Researcher: The target is ribosome recycling factor from Vibrionaceae.

Target sequence: MSGNNKSEIHVIALPSLIHRMGGDTVKQAKQLALSHHCVLKRVRRSRNWQLLGESRHIMPLLIALRAGYPEAMGYLIDKVSIYQKTKVKPTFSMHEQLLHLLSENPNITLSEMMDVTHCSIAQARRARFETEDMDD

Starting minibinder: QQFQQEAEDEDEDEDEEITPEKYARLLRKKQELEEALEAVSQQGGEAAKRARDELWEDLFDVEDRIEDAEQAQQQQS

Computed backbone of the complex, before any changes:
């Protein structure tokens, strides 16, 4: 048992979704999200929407959106894609995650790196070494 | 003097139990909105688009209220 199948519920803001894609398309997107264990819901008394889901479900949903509705749901695809690149990184290699973390936090300790990413100490040391090798 | 029932006051402030009457009213409203959308679906122009967008906003709001009612109905309290 690897012990990391569970992920947090992520919330992706989708302002003015009906205006951007049309209500027909939003209806289709709600059904597709549900079939992928995500929830596309309207924020009460607003024109803003949110997509809620675990990271493990959001990536398959994104793939399905791109395969079936690349133009019609372009706004939704774009918002989910940006979110995946900036907030949720389940498919990025551990090494790339560590390099990114080091670039944002130069003073971070190995222990802190392990706490944030759940990497091994060997992985943390390798990423730090590679960062020192790339001082250009 | 008269009672003020003309305004749709604060639905969000009501943590009331969903009655069969209220649920039936939501279902009827949903049907009315779907018919209104169908009636304007072929019209062009900015005004028609604005009308469709507003009808969709209302329709999704009613659907959210229906979902809330159905979840409350499954919960015994």
């Amino acid at each position: 048992m690897s012990g990391n199948n569970k992920s947090e519920i992520h919330v992706i803001a989708l302002p003015s979704l009906i205006h951007r894609m049309g209500g027909d398309t939003v209806k289709q997107a709600k059904q597709l999200a549900l079939s992928h264990h995500c929830v596309l819901k309207r924020v009460r008394r607003s024109r803003n929407w949110q997509l809620l889901g675990e990271s493990r479900h959001i990536m398959p949903l994104l793939i399905a959106l791109r395969a079936g509705y690349p133009e019609a749901m372009g706004y939704l695809i774009d918002k989910v894609s940006i979110y995946q690149k900036t907030k949720v990184k389940p498919t990025f290699s551990m090494h790339e995650q560590l390099l990114h973390l080091l670039s944002e936090n130069p003073n971070i300790t190995l222990s802190e790196m392990m706490d944030v990413t759940h990497c091994s100490i060997a992985q943390a040391r390798r990423a730090r070494f590679e960062t020192e090798d790339m001082d250009d | 003097q008269q009672f003020q029932q003309e305004a749709e006051d604060e639905d969000e402030d009501e943590d009331e139990e969903i009655t069969p009457e209220k649920y039936a009213r939501l279902l009827r409203k949903k049907q009315e909105l779907e018919e209104a959308l169908e009636a304007v679906s072929q019209q062009g122009g900015e005004a028609a688009k604005r009308a469709r967008d507003e009808l969709w906003e209302d329709l999704f709001d009613v659907e959210d209220r229906i979902e809330d009612a159905e979840q409350a109905q499954q919960q015994q309290s």

Modeller: All structures and binding outcomes here are predicted, not measured.

Researcher: What does Asp61→Leu, in the binder's second helix, do in the first round?

Modeller: It is predicted to strengthen binding, and is carried forward. Asp61 packs against the target's Arg42 and forms a salt bridge with it; leucine keeps only the packing. A nonpolar side chain along arginine's hydrocarbon stem may be worth more here than the charge pair.

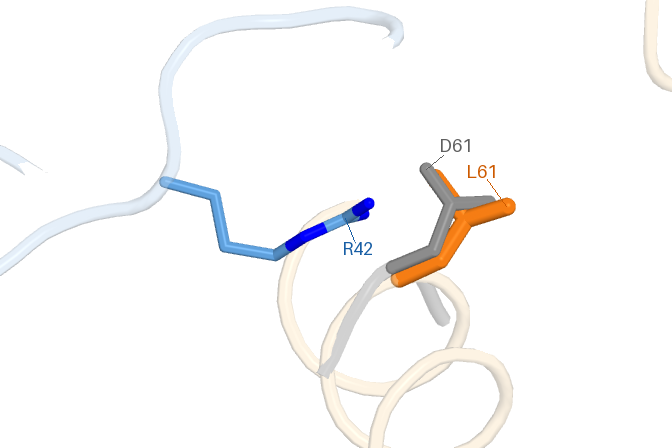
Asp61→Leu beside target Arg42, with the old side chain gray, the new one orange and the target's residues blue. Each close-up shows one of several predicted models, with close polar atoms joined by dashes; the description keeps to bonds found in a majority of the models.

Researcher: On that design, what about Asp11→Glu in the binder's loop, with Glu57→His in its second helix?

Modeller: Together they are predicted to strengthen binding, giving a new best design so far. Position 11 has no lasting target contact either way. Glu57 lies against the target's Ile18 and Arg47, whereas histidine touches only Arg47, and binder Trp56 also loses Ile18. These contacts don't explain the gain, and neither change can be credited alone.

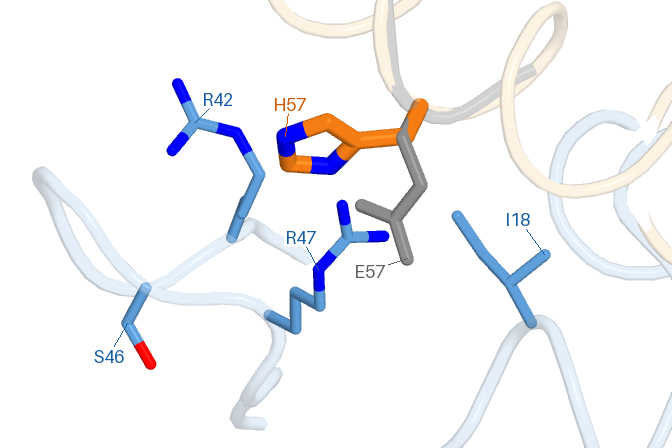
Glu57→His among target Ile18, Arg42, Ser46 and Arg47.

Researcher: And Trp56→Glu, on the same helix?

Modeller: That is predicted to weaken binding sharply, so it is dropped. Tryptophan rests on the target's Gly23, Asp24 and Lys27; with glutamate, no reliable binding pose emerges. A broad ring probably suits the flat surface that glycine leaves, which a smaller, charged side chain cannot cover.

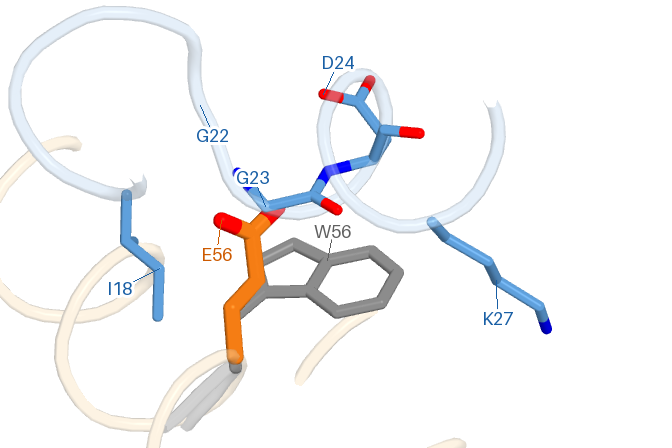
Trp56→Glu laid onto the earlier pose, near target Gly23, Asp24 and Lys27.

Researcher: Next come Glu14→Gln in the loop and Leu61→Arg in the helix.

Modeller: Predicted binding stays about the same, and neither is kept. The pose shifts, and Gln14 lacks the steady contact Glu14 has with the target's Arg44. Arg61 still packs against target Arg42 despite the like charge, perhaps because its long stem can stand in for leucine.

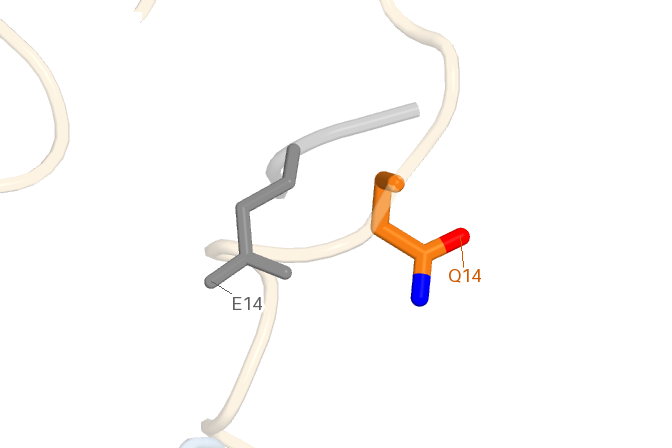
Glu14→Gln, with the old binder laid onto the new pose and no target residue near enough to draw.

Researcher: How does His57→Leu fare?

Modeller: It is predicted to weaken binding greatly, and His57 stays. Histidine lies against the target's Arg47, while the leucine variant cannot be placed on the target with confidence. Glutamate also supports a pose here, so this spot beside a charged residue may need a polar side chain.

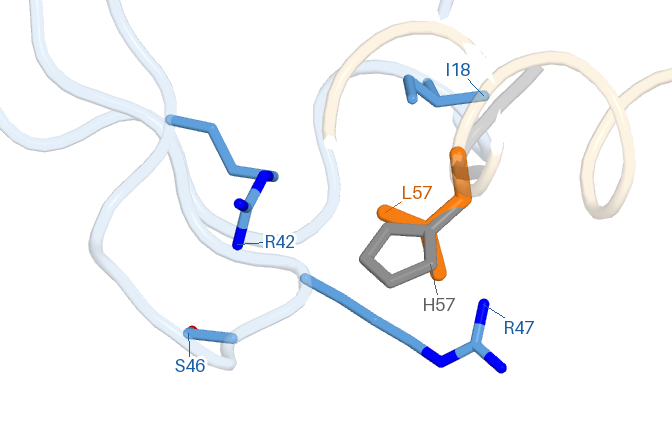
His57→Leu among target Ile18, Arg42, Ser46 and Arg47.

Researcher: What if Glu14→Gln is paired with Asp53→Gly in the helix?

Modeller: The pair is predicted to weaken binding severely and is discarded. Gln14 only grazes the target's Arg44, and Gly53 gives up most of aspartate's packing on target Ile18, though binder Trp56 regains that residue. Glycine removes a side chain and tends to loosen helices, making it the likelier cause, but neither change appears alone.

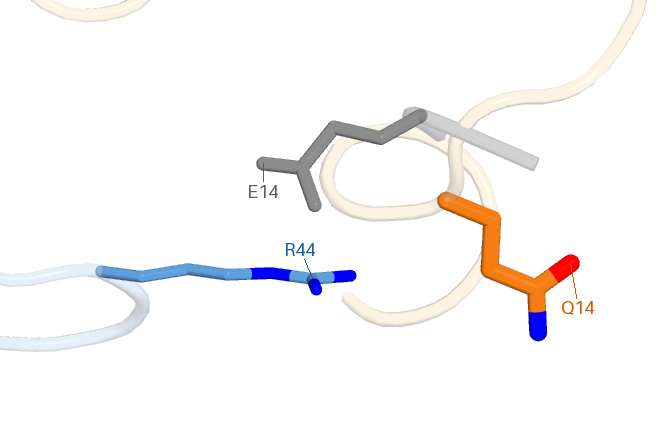
Glu14→Gln beside target Arg44.

Researcher: What about the neighboring helix position, with Glu54→Pro?

Modeller: Proline is predicted to weaken binding, so it is left out. Glu54's salt bridge to the target's Arg47 disappears, while binder Trp56 picks up target Ile18. Proline also lacks the backbone hydrogen that a helix needs, so the cost could be structural.

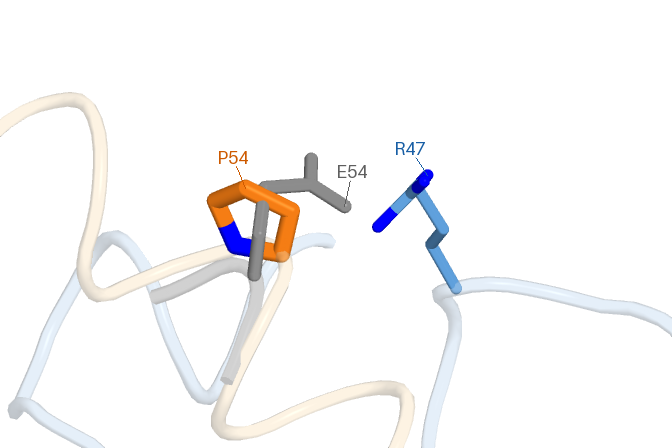
Glu54→Pro beside target Arg47.

Researcher: And Glu54→Ala?

Modeller: Alanine leaves predicted binding essentially unchanged, and Glu54 remains. The same bridge is lost and Trp56 gains the same contact, while binder Glu14 comes away from target Arg44. Since alanine suits helices, the bridge looks dispensable, and proline's penalty probably comes from distorting the backbone.

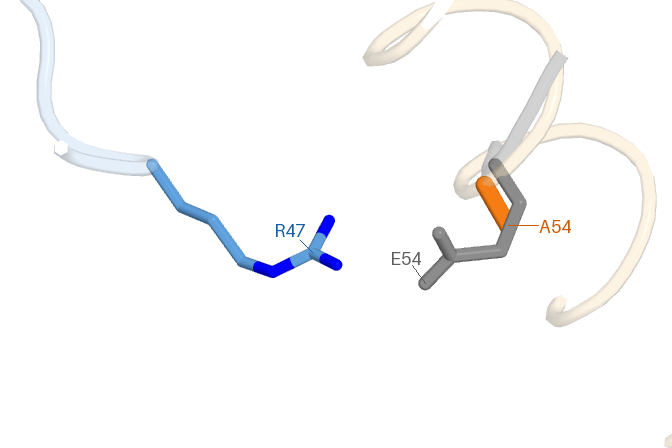
Glu54→Ala beside target Arg47.

Researcher: The next round combines Glu54→Arg with Phe60→Asn, further along the helix.

Modeller: This is predicted to weaken binding drastically, and neither change survives. No dependable pose is found. Phe60 normally nestles among the target's Ile18, Gly23, Val26, Lys27, Lys30 and Trp49, a largely nonpolar pocket that small, polar asparagine would fill poorly. Arg54 might also repel target Arg47, and the two effects cannot be separated.

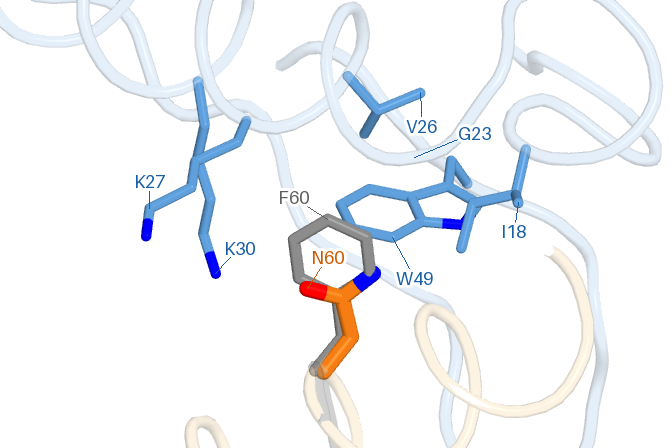
Phe60→Asn among target Ile18, Gly23, Val26, Lys27, Lys30 and Trp49.

Researcher: What happens with Leu61→Asn and Asp64→Asn, a helical turn apart?

Modeller: They are predicted to weaken binding substantially, so both are set aside. Asn61 trades packing on the target's Arg42 for a hydrogen bond. Asn64 loses aspartate's salt bridge to that arginine and merely brushes it and target Lys30. Binder Trp56 gains target Ile18 and binder His57 gains Arg42, but these seemingly cannot make up for the lost packing and charge.

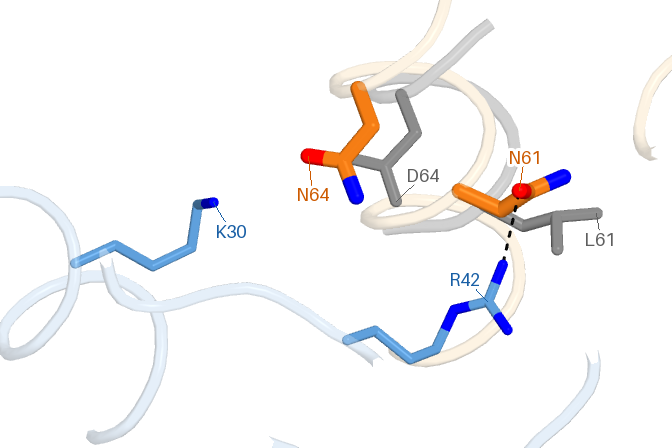
Leu61→Asn and Asp64→Asn near target Lys30 and Arg42.

Researcher: How about Trp56→Met?

Modeller: Methionine is predicted to weaken binding markedly, and tryptophan stays. The contacts with the target's Gly23, Asp24 and Lys27 give way to an uncertain pose. As with glutamate, the wide, rigid ring is missing, which suggests that being hydrophobic is not enough.

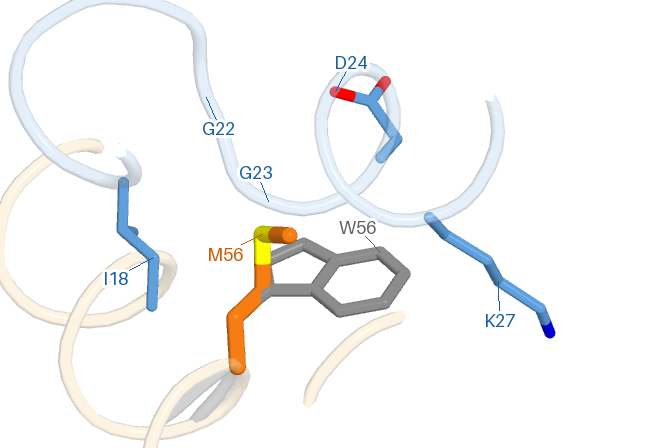
Trp56→Met laid onto the earlier pose, near target Gly23, Asp24 and Lys27.

Researcher: And Asp64→Lys by itself?

Modeller: The charge reversal is predicted to weaken binding steeply and is not adopted. Aspartate pairs with the target's Arg42, whereas lysine would set one positive charge against another, and no convincing pose remains. Along with the round containing Asn64, this points to a need for an acidic side chain.

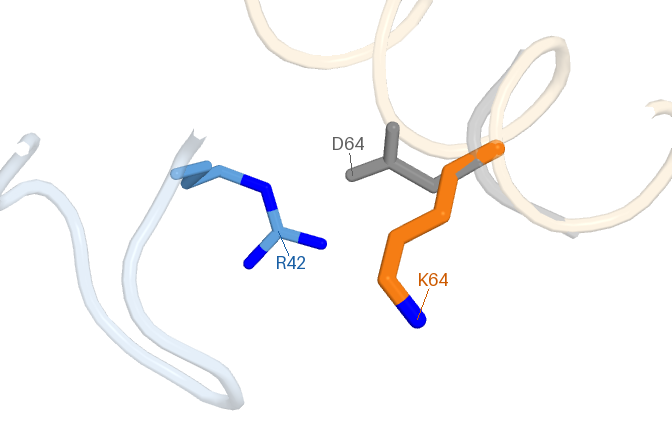
Asp64→Lys laid onto the earlier pose, beside target Arg42.

Researcher: What do Glu14→Val and Phe60→Arg do together?

Modeller: They are predicted to weaken binding heavily, and both are dropped. The model cannot settle on a pose, so neither Glu14's contact with target Arg44 nor Phe60's pocket contacts have a clear replacement. Burying arginine between the target's Lys27 and Lys30 is plausibly costly, though valine may contribute.

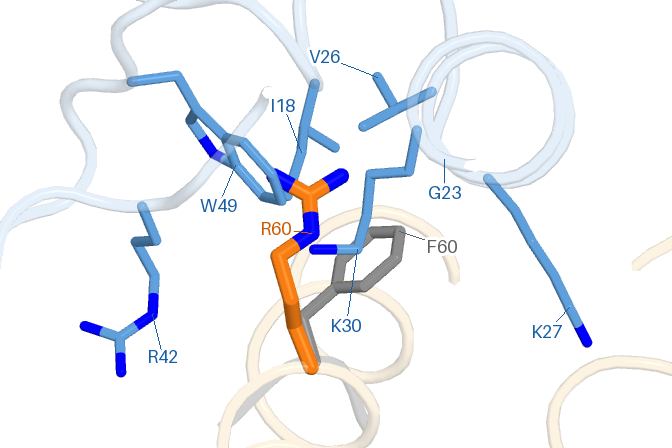
Phe60→Arg laid onto the earlier pose, among target Ile18, Val26, Lys27, Lys30 and Trp49.

Researcher: And Phe60→Trp with Leu61→Gln?

Modeller: That combination is predicted to weaken binding, leaving the best design so far as it is. Trp60 touches the same pocket residues, and Gln61 still lies against target Arg42. New polar contacts even appear: binder Arg52 forms a salt bridge and Trp56 a hydrogen bond with target Asp24, while binder Asp53 hydrogen-bonds to the backbone of target Gly23. The contacts don't account for the loss; the larger ring may fit less well, or glutamine may be too polar.

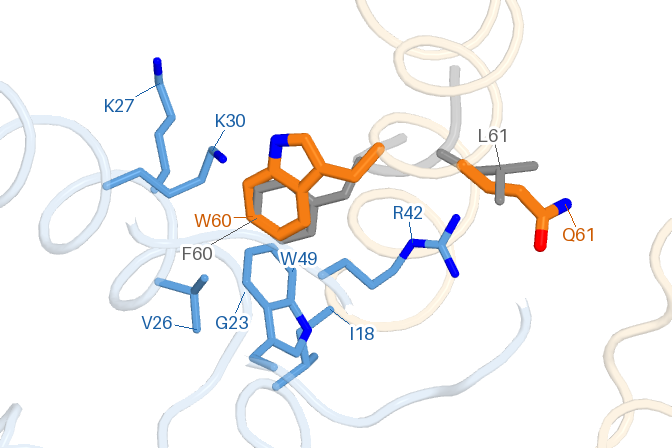
Phe60→Trp and Leu61→Gln near target Ile18, Val26, Arg42 and Trp49.

Researcher: What does Asp68→Glu do, later in the helix?

Modeller: It is predicted to strengthen binding and joins the best design so far. Asp68 has no persistent target contact, while the longer glutamate just reaches the target's Arg44. Binder Trp56 regains target Ile18, although binder Arg65 now sits near the like charge of Arg44. Extra reach toward a positive residue may help, as may glutamate's greater preference for helices.

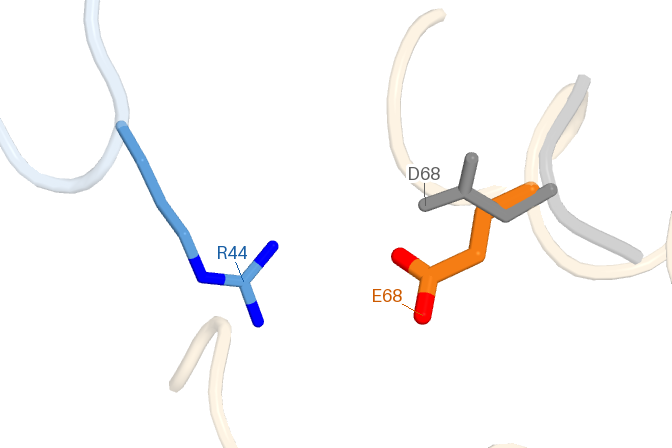
Asp68→Glu beside target Arg44.

Researcher: On that design, what about Phe60→Leu?

Modeller: Leucine is predicted to weaken binding considerably, so Phe60 is retained. It keeps the target's Val26, Lys27 and Trp49 but loses Ile18, Gly23 and Lys30, and binder Lys49 loses its hydrogen bond to target His19. Binder Glu63 and Asp64 gain salt bridges to target Lys27 and Lys30, respectively, and binder Arg65 moves away from Arg44. Those benefits apparently cannot offset an underfilled pocket.

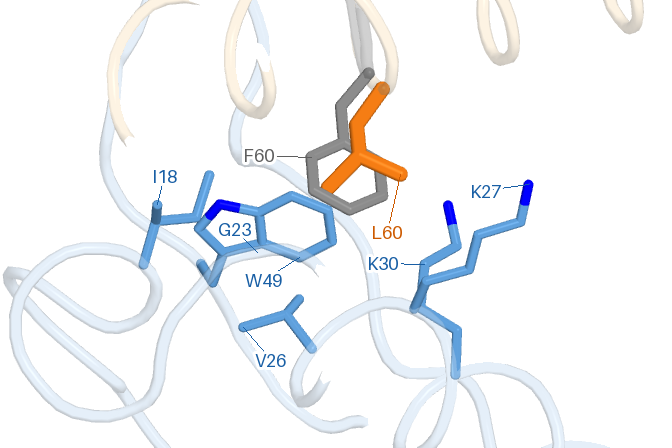
Phe60→Leu among target Ile18, Gly23, Val26, Lys27, Lys30 and Trp49.

Researcher: Which design comes out best overall?

Modeller: The one carrying Asp11→Glu, Glu57→His, Asp61→Leu and Asp68→Glu. It is predicted to bind far more strongly than the start, with a confidently modelled interface.

Final sequence: QQFQQEAEDEEEDEDEEITPEKYARLLRKKQELEEALEAVSQQGGEAAKRARDELWHDLFLVEDRIEEAEQAQQQQS

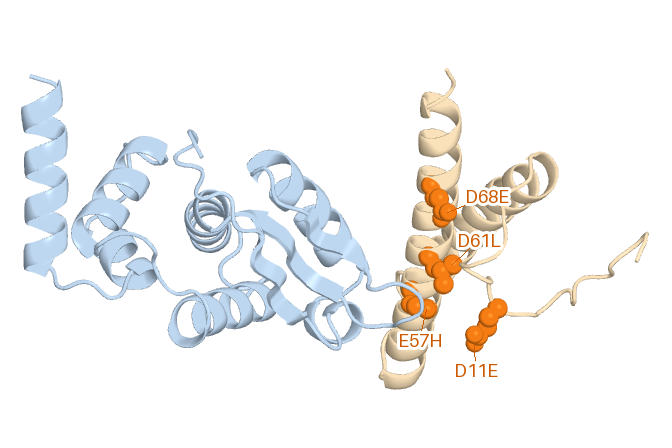
The whole final complex, with the target pale blue, the binder pale orange and side chains that differ from the start as orange spheres.

Researcher: So what does this target want from a binder?

Modeller: The predictions favor an intact helix presenting two aromatic rings: Phe60 in the pocket around the target's Ile18, Val26 and Trp49, and Trp56 across the target's Gly23, Asp24 and Lys27. At target Arg42, they favor acidic Asp64 alongside a residue that packs, such as Leu61. Polar His57 suits target Arg47, and glutamate is preferred to aspartate at binder position 68.

In the final model, binder Asp53 rests on target Ile18 and binder Lys49 hydrogen-bonds to target His19. The loop's Glu14 forms a salt bridge with target Arg42, and its Asp15 with target Arg44 and Arg45, though their individual worth is unknown. Glu54's bridge appears optional.

The predictions argue against shrinking either ring, leucine at 57, positive charge at 64, and proline or probably glycine within the helix. Extra salt bridges seem a poor trade for aromatic packing.